User: The site is a run of loop flanked by helices, mixing greasy side chains, exposed backbone and charges of both signs. A binder has to cover it without stranding polar groups away from water. The target is a BED-type domain-containing protein from hard ticks (Ixodidae): MSKLRGYKESYVKFGFANIGGKPQCVLCGEVLALSSMVPTKLTRHLRTNHPSYQDKDIEFFETKKRQLESQKLDNPNKLASSADAIKASYMLSYHVAKQMKPHTICETLLMPCMKDVVGAVIGKEHVKKLDKIPWSNDTVARRIREMASDVQDQALG

The starting binder is a nanobody, numbered sequentially along its chain: QVQLVESGGGLVQAGGSLRLSCAASGSTFYIPYRGWYRQAPGKQRELVATILSDGNTFYADSVKGRFTISRDNAKNTVYLQMNSLKPEDTAVYYCRHKETGYDDDYDYWGQGTQVTVSS

The predicted pose of the binder on its target:
């Protein structure tokens, strides 16, 4: 995808901060999908969920953003549970790298096998949880590169 | 599937207190964002308070200092303690449970509970 869907600092005027590459509303804490990282959808959330805040200036939202960030510092041990899904992605990627397997086995082998096991043993309604863990070929490749870079930094430092 | 049951609404005099409860049951796909919203007659539904999985809380300015959101994970229940109630707080209060995945959402709302504050 050649289009840019990254957070832009100017998006604070719509009441959004960046959390893990996704937009987080500074008024209610709701995290929207990455596909919502565009001005029209950020404005729609403000209009439909926070109509009384539509006319607030950027300084108001900057203050709310700072308050959000301060709350995280006050409670460093209470990180978002969405970190568990990301942690699962890193744990899977670590095993792939440790076993020196192609990163593509996550989509071609591991995910199909895990879906079958979860469906048969735990229940079919739980299979969707596996579909939502970020273990696409590109994600796993990125995770492996990140972990390899971190190991190299530790060895050189 | 998630099912939400609200309770604790009713009629109360201005200055009084109520505690709303929202019990959740069923299976989840992602860790939920939980909260309370309210809708007065002829007005849009608005945020009251939310609590994230990490314990961070958010409040509408109109209720800050008077309302407290909390949860009991053992009971899968979220509470809204409403103190110093004003006639302006009269509304139907809805519990929300939202799960946001990588590229999809599951958004559940309760049926609502009436809160009426008389002067």
């Amino acid at each position: 995808m050649s289009k840019l869907r990254g957070y832009k600092e100017s998006y604070v005027k719509f009441g959004f901060a960046n959390i893990g590459g996704k937009p987080q509303c500074v008024l209610c804490g709701e995290v929207l999908a990455l596909s919502s990282m565009v001005p029209t959808k950020l404005t729609r959330h403000l209009r439909t969920n926070h109509p009384s805040y539509q006319d607030k200036d950027i300084e108001f939202f900057e203050t709310k953003k700072r308050q959000l960030e301060s709350q995280k510092l006050d409670n460093p041990n209470k990180l978002a549970s969405s970190a568990d899904a990301i942690k699962a992605s890193y744990m899977l990627s670590y095993h792939v790298a440790k076993q020196m397997k192609p990163h593509t086995i996550c989509e071609t082998l591991l995910m199909p096998c895990m879906k079958d096991v979860v469906g048969a043993v735990i229940g079919k309604e739980h299979v969707k949880k596996l579909d939502k863990i970020p273990w696409s070929n590109d994600t796993v490749a990125r995770r492996i590169r990140e972990m390899a870079s971190d190991v190299q930094d530790q060895a050189l430092g | 599937q998630v099912q939400l049951v609200e309770s604790g609404g009713g009629l109360v005099q201005a200055g009084g207190s109520l505690r709303l409860s929202c019990a959740a049951s069923g299976s989840t796909f992602y860790i939920p964002y939980r909260g309370w919203y309210r809708q007065a007659p002829g007005k849009q539904r608005e945020l009251v308070a939310t609590i994230l999985s990490d314990g961070n809380t958010f409040y509408a300015d109109s209720v800050k200092g008077r309302f407290t959101i909390s949860r009991d994970n053992a009971k899968n229940t979220v509470y809204l303690q409403m103190n110093s109630l004003k006639p302006e707080d009269t509304a139907v209060y809805y519990c929300r449970h939202k799960e946001t995945g990588y590229d999809d959402d599951y958004d559940y709302w309760g049926q609502g509970t009436q809160v009426t504050v008389s002067s």

How do the two meet?

Advisor: All structures and binding outcomes here come from prediction, and none is measured experimentally. The binder's CDR1 and CDR2 lie against the target loop from L27 to E30, its CDR3 reaches target K22, E30 and V31, and its framework meets target H50, P51, Y53 and K64. Each round is compared with the reference, the best design so far.

User: What does F58N do in CDR2?

Advisor: Predicted affinity falls. Binder F58 packs against target L27, C28, G29 and L68, whereas the asparagine variant cannot be placed reliably. A small polar amide is probably a poor substitute for a ring on this largely nonpolar patch.

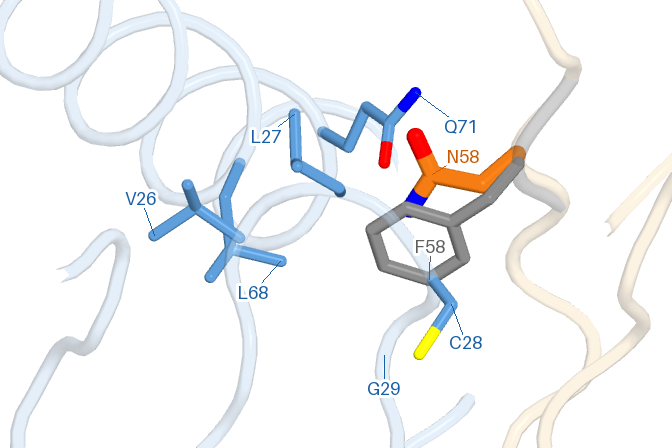
F58N laid onto the earlier pose near target L27, C28, G29 and L68, with the old side chain gray, the new one orange and target residues blue. Only one of the repeated predictions is pictured each time, with dashes for its possible hydrogen bonds; the text follows the consensus of the predictions, so the two can differ.

User: And S27P+F29Y+F58G, across CDR1 and CDR2?

Advisor: This is expected to be a weaker binder, and its pose is uncertain. Binder S27 and F29 have no stable contacts to lose, while glycine at 58 removes the whole ring. That makes F58G the likely cause, though the swaps are not separated here.

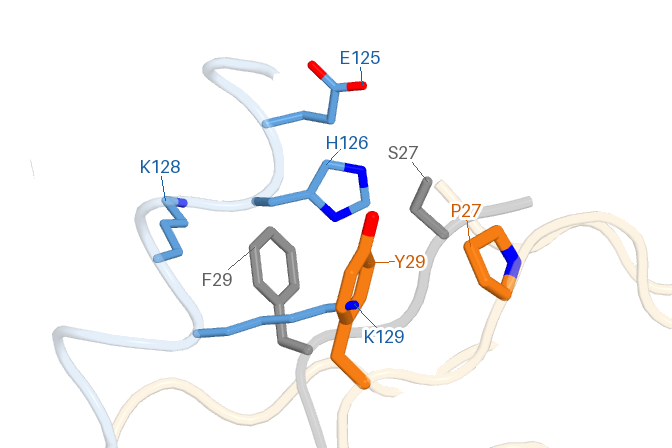
S27P and F29Y laid onto the earlier pose, with target E125, H126, K128 and K129.

User: How about N56R in CDR2?

Advisor: Predicted affinity stays about level. Binder N56 only grazes target Q71 and K72. The longer arginine rests against Q71 in a shifted pose, but that brings no clear gain, so the starting design remains the reference.

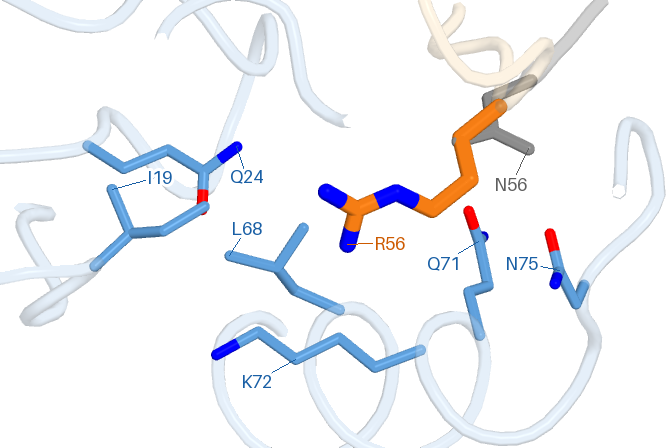
N56R with target L68, Q71 and K72.

User: What happens with F58I?

Advisor: The modelled interaction gets weaker, and no dependable pose emerges. Isoleucine is hydrophobic, so greasiness alone seems insufficient. Its branched shape may fail to cover target L27, C28, G29 and L68 as the flat ring does.

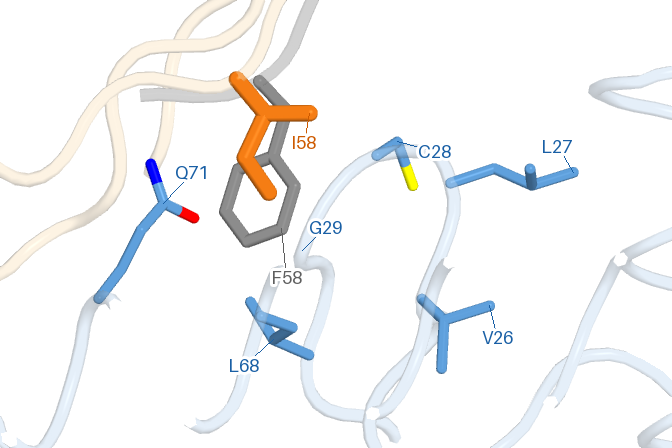
F58I with target L27, C28, G29 and L68.

User: What about D104S in CDR3?

Advisor: The swap is computed to be roughly neutral. Binder D104 has no lasting contact, and serine just brushes target A33 as the pose moves. The negative charge there appears to matter little.

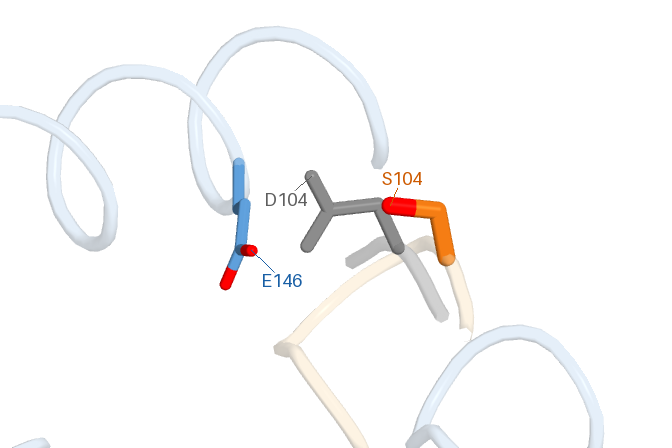
D104S with target E146, the old binder laid onto the new pose.

User: How does T50R in CDR2 fare?

Advisor: It is expected to reduce affinity. Binder T50 hydrogen-bonds to the backbone of target C28, and with arginine the complex has no trustworthy arrangement. A short hydroxyl side chain suits so close an approach, whereas a long charged one probably lacks room.

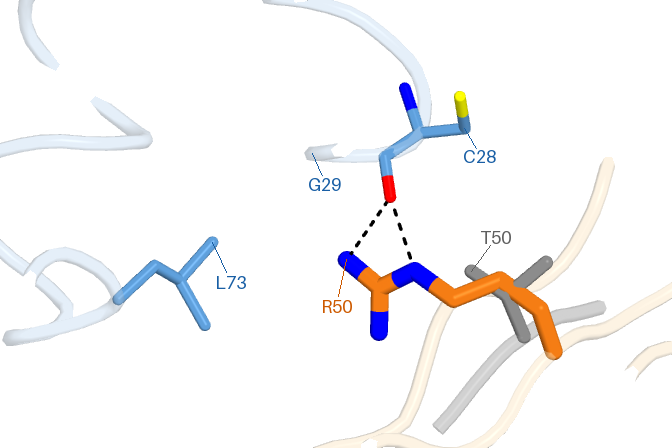
T50R with target C28, G29 and L73.

User: And Y30Q+I31S in CDR1 together with T50M?

Advisor: The combination is computed to be unfavorable, and the binder's placement is unresolved. In the reference, binder Y30 makes no steady contact and I31 skims target S82. Methionine at 50 lacks the hydroxyl that bonds to the target C28 backbone, a plausible cause, although the other swaps may contribute.

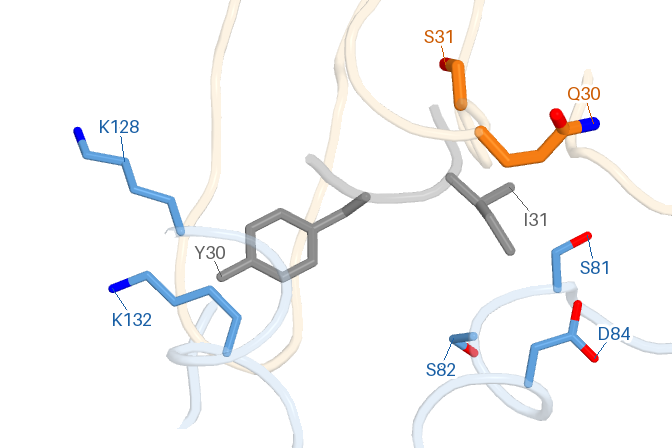
Y30Q and I31S laid onto the earlier pose, with target S81, S82, D84, K128 and K132.

User: What does F29Y do alone?

Advisor: Predicted affinity hardly moves. The pose shifts, but neither ring at binder position 29 engages the target consistently, so the added hydroxyl has no partner. This supports the idea that F29Y is not behind the loss when combined with S27P and F58G.

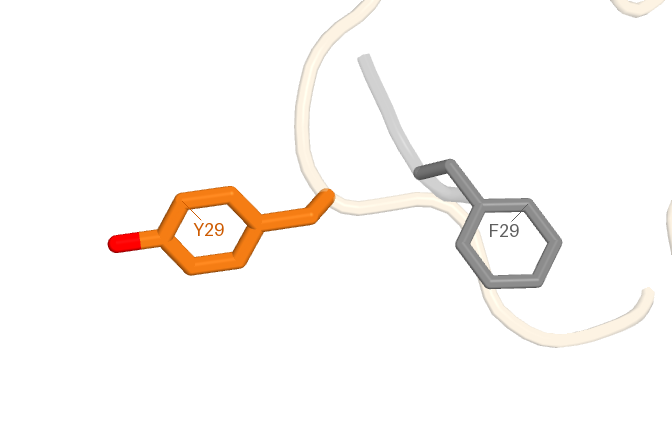
F29Y with the old binder laid onto the new pose and no target residue close enough to draw.

User: What about N56D?

Advisor: Predicted affinity falls, and the pose becomes doubtful. Binder N56 only lightly touches target Q71 and K72, and an acid might seem a match for that lysine. The contacts do not explain the loss.

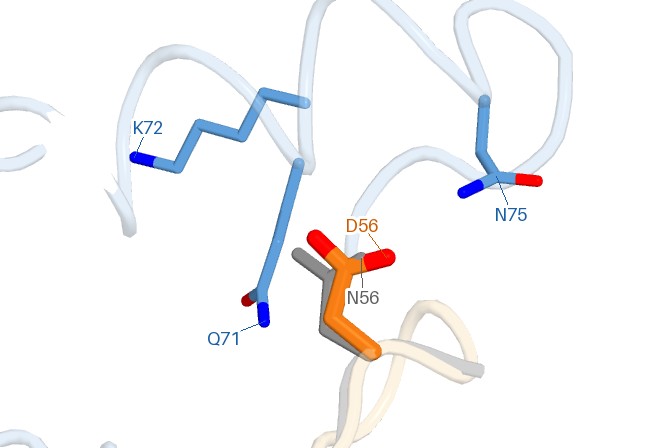
N56D laid onto the earlier pose, with target Q71, K72 and N75.

User: How does F29E+Y33L+D104Y, in CDR1 and CDR3, compare?

Advisor: The modelled interaction is about as strong as before. Binder positions 29 and 104 stay out of regular contact. Binder Y33 lies on target G29 and E30, while leucine keeps only E30 in a shifted pose. A smaller nonpolar side chain seems tolerable there, at least with these companions.

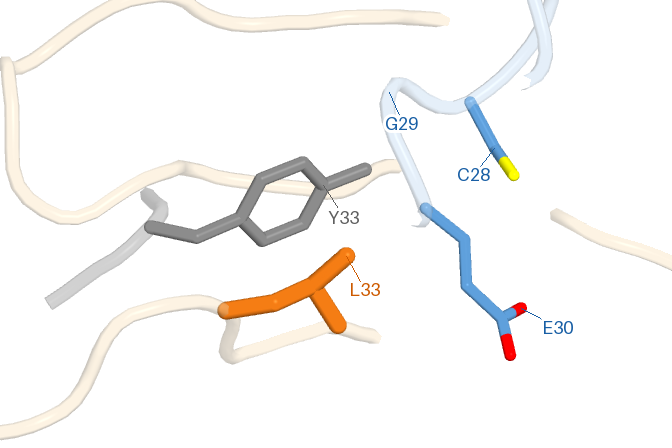
Y33L with target C28, G29 and E30.

User: And F58W?

Advisor: Tryptophan is expected to give a weaker binder, with no credible pose. It is aromatic, but its larger ring system may not fit between the target's L27 to G29 stretch and L68. Alongside asparagine and isoleucine, this suggests that the patch selects for phenylalanine's size and shape.

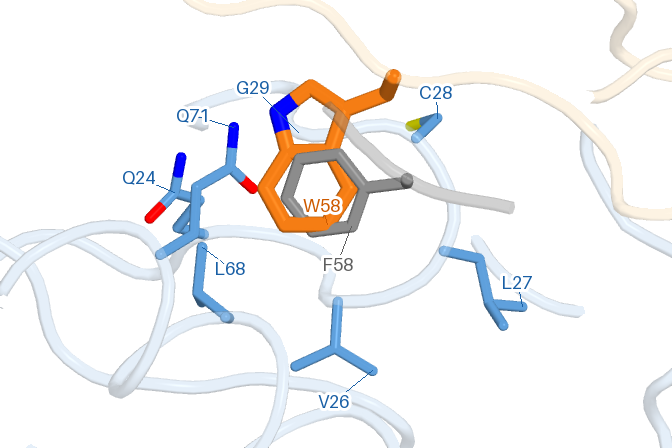
F58W with target V26, L27, C28, G29 and L68.

User: What comes of R34M in CDR1 with S53L+T57I in CDR2?

Advisor: Predicted affinity rises, and this becomes the reference. Binder positions 34 and 53 show no steady contact before or after in this comparison, and I57 keeps the backbone hydrogen bond that T57 makes to target Q71. The pose shifts, and binder F58 now also reaches target V26. These more hydrophobic residues may help indirectly by changing how the loops sit, but no single swap can take the credit.

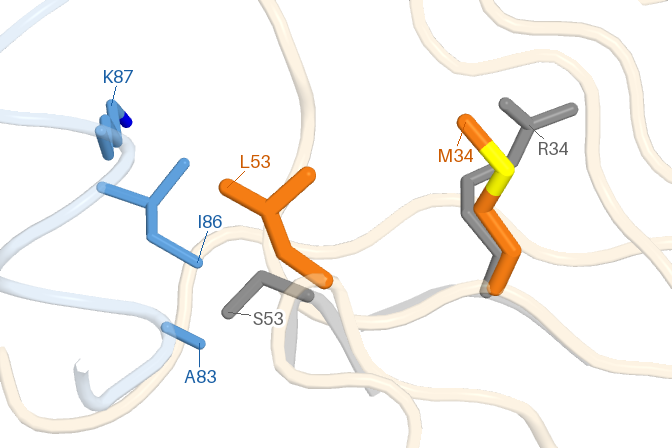
R34M and S53L with target A83, I86 and K87, the old binder laid onto the new pose.

User: What does Y30P in CDR1 do on that background?

Advisor: It is expected to enhance affinity, so it is carried forward. Binder Y30 has no settled contact, whereas proline packs against target Y90. In the adjusted pose, binder T28 meets target Y94, and binder F29 meets target Y90 and M91. Proline restricts the backbone and sits well on aromatic rings, so it may hold CDR1 in a useful shape.

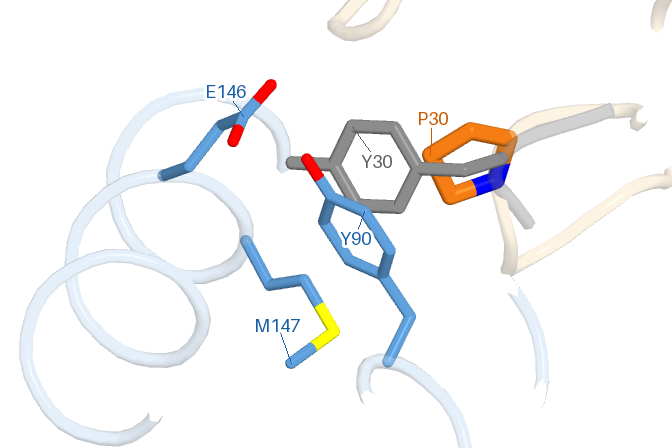
Y30P with target Y90, E146 and M147.

User: And Y33W+L52M+L53F, in CDR1 and CDR2?

Advisor: The modelled interaction gets much weaker. Binder W33 keeps tyrosine's packing on target G29 and E30 and hydrogen-bonds to the C28 backbone, while binder M52 covers target G29 as leucine does. But binder L53, which lies on target A83, I86 and K87 in the current reference, becomes a phenylalanine that merely grazes target Y90.

As the pose moves, binder L47 gains target N49, and binder F58 gains target H50 and Y53. Meanwhile binder T28, F29 and Q44 lose target Y94, Y90 and P51, respectively. The added bulk may displace the binder, though the responsible swap is unclear.

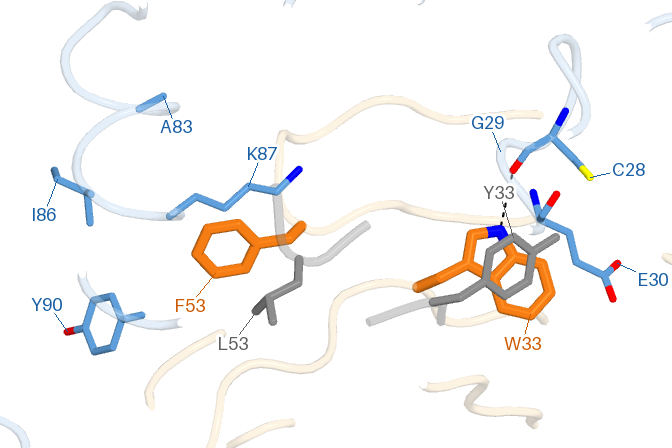
Y33W and L53F with target C28, G29, E30, A83, I86, K87 and Y90.

User: What does N56R do on the current reference?

Advisor: Here it is computed to be favorable, and it joins the reference. Binder N56 skims target L68, Q71 and K72, while arginine packs against L68 and Q71, probably helped by its long aliphatic stem. The pose shifts so that binder T100 rests on target V31 and bonds to its backbone, and the binder G101 backbone bonds to target K22. CDR1 gives up its contacts with target M91 and Y94. The same swap is neutral on the starting design, so its value seems to depend on the surrounding residues.

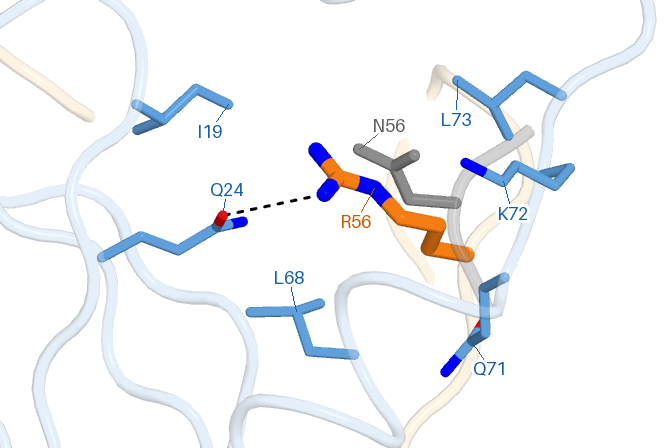
N56R with target L68, Q71, K72 and L73.

User: How about R96Y in CDR3?

Advisor: Predicted affinity falls sharply. Binder R96 forms a salt bridge with target E30, and tyrosine makes no stable contact in its place. Binder L53 picks up target K78 in the altered pose, but binder T100 loses target V31, and binder D61 loses its backbone bond to target Y53. The charge pair probably helps position the wider interface.

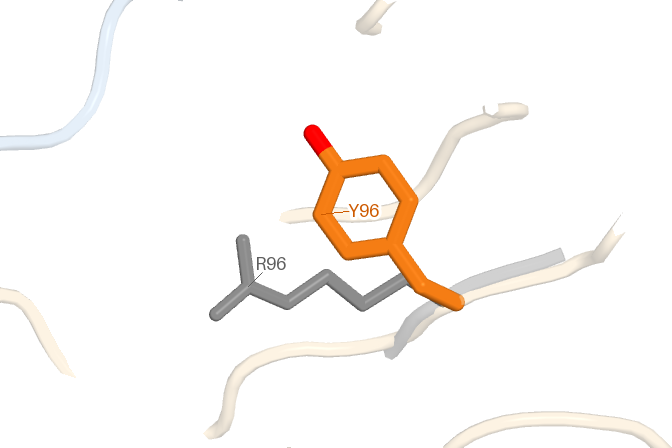
R96Y with the old binder laid onto the new pose and no target residue close enough to draw.

User: And Y33H in CDR1?

Advisor: This is expected to be a much weaker binder. Binder Y33 packs on target C28 and E30, which histidine scarcely reaches. The pose changes, breaking the hydrogen bonds from binder G101 to target K22 and from binder D103 to target S35. Since leucine is tolerated in an earlier combination, histidine's polarity may matter more than its smaller size, although the backgrounds differ.

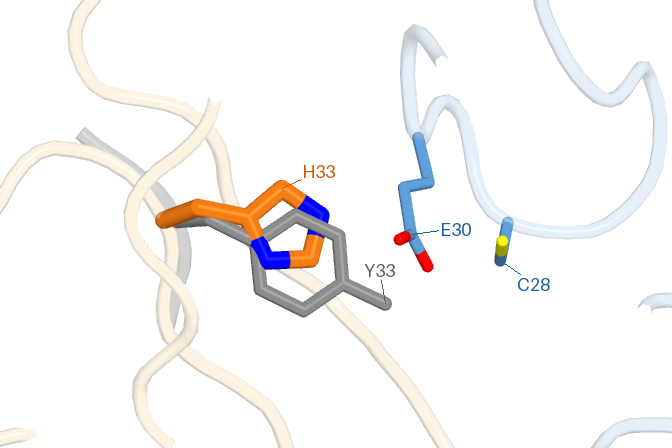
Y33H with target C28 and E30, the old binder laid onto the new pose.

User: Which design comes out best overall?

Advisor: The one carrying Y30P+R34M+S53L+N56R+T57I: QVQLVESGGGLVQAGGSLRLSCAASGSTFPIPYMGWYRQAPGKQRELVATILLDGRIFYADSVKGRFTISRDNAKNTVYLQMNSLKPEDTAVYYCRHKETGYDDDYDYWGQGTQVTVSS

It is expected to be a far stronger binder than the start, though its modelled interface is only moderately certain.

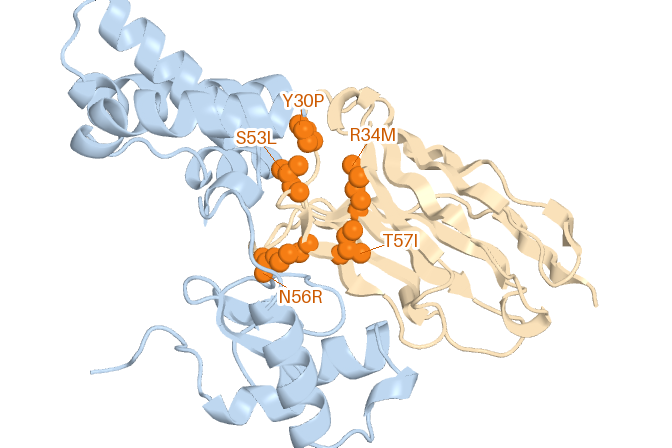
The whole final complex, with the target pale blue, the binder pale orange and side chains that differ from the start as orange spheres.

User: So what does this target want from a binder?

Advisor: The predictions favor close coverage of the target loop from V26 to V31. That means phenylalanine at binder 58 against target V26 to G29 and L68, a small hydroxyl at binder 50 for the target C28 backbone, and tyrosine at binder 33 over target C28 and E30. Target E30 calls for positive charge, supplied by binder R96 and K98, though only R96 is varied.

Around this core, the predictions favor a long arginine at binder 56 against target L68 and Q71, in the right background, and the hydrophobic set M34, L53 and I57 taken together. They also favor proline at binder 30, although its contact with target Y90 is not part of the final interface. Binder T100, G101 and D103 add hydrogen bonds to target V31, K22 and S35, and binder D61 pairs with target Y53 and K64, but these positions go untested.

On the binder, the predictions argue against replacing F58 with smaller, branched or bulkier residues, long side chains at 50, aspartate at 56, histidine at 33, the bulkier W33, M52 and F53 combination, and trading the R96 charge for tyrosine.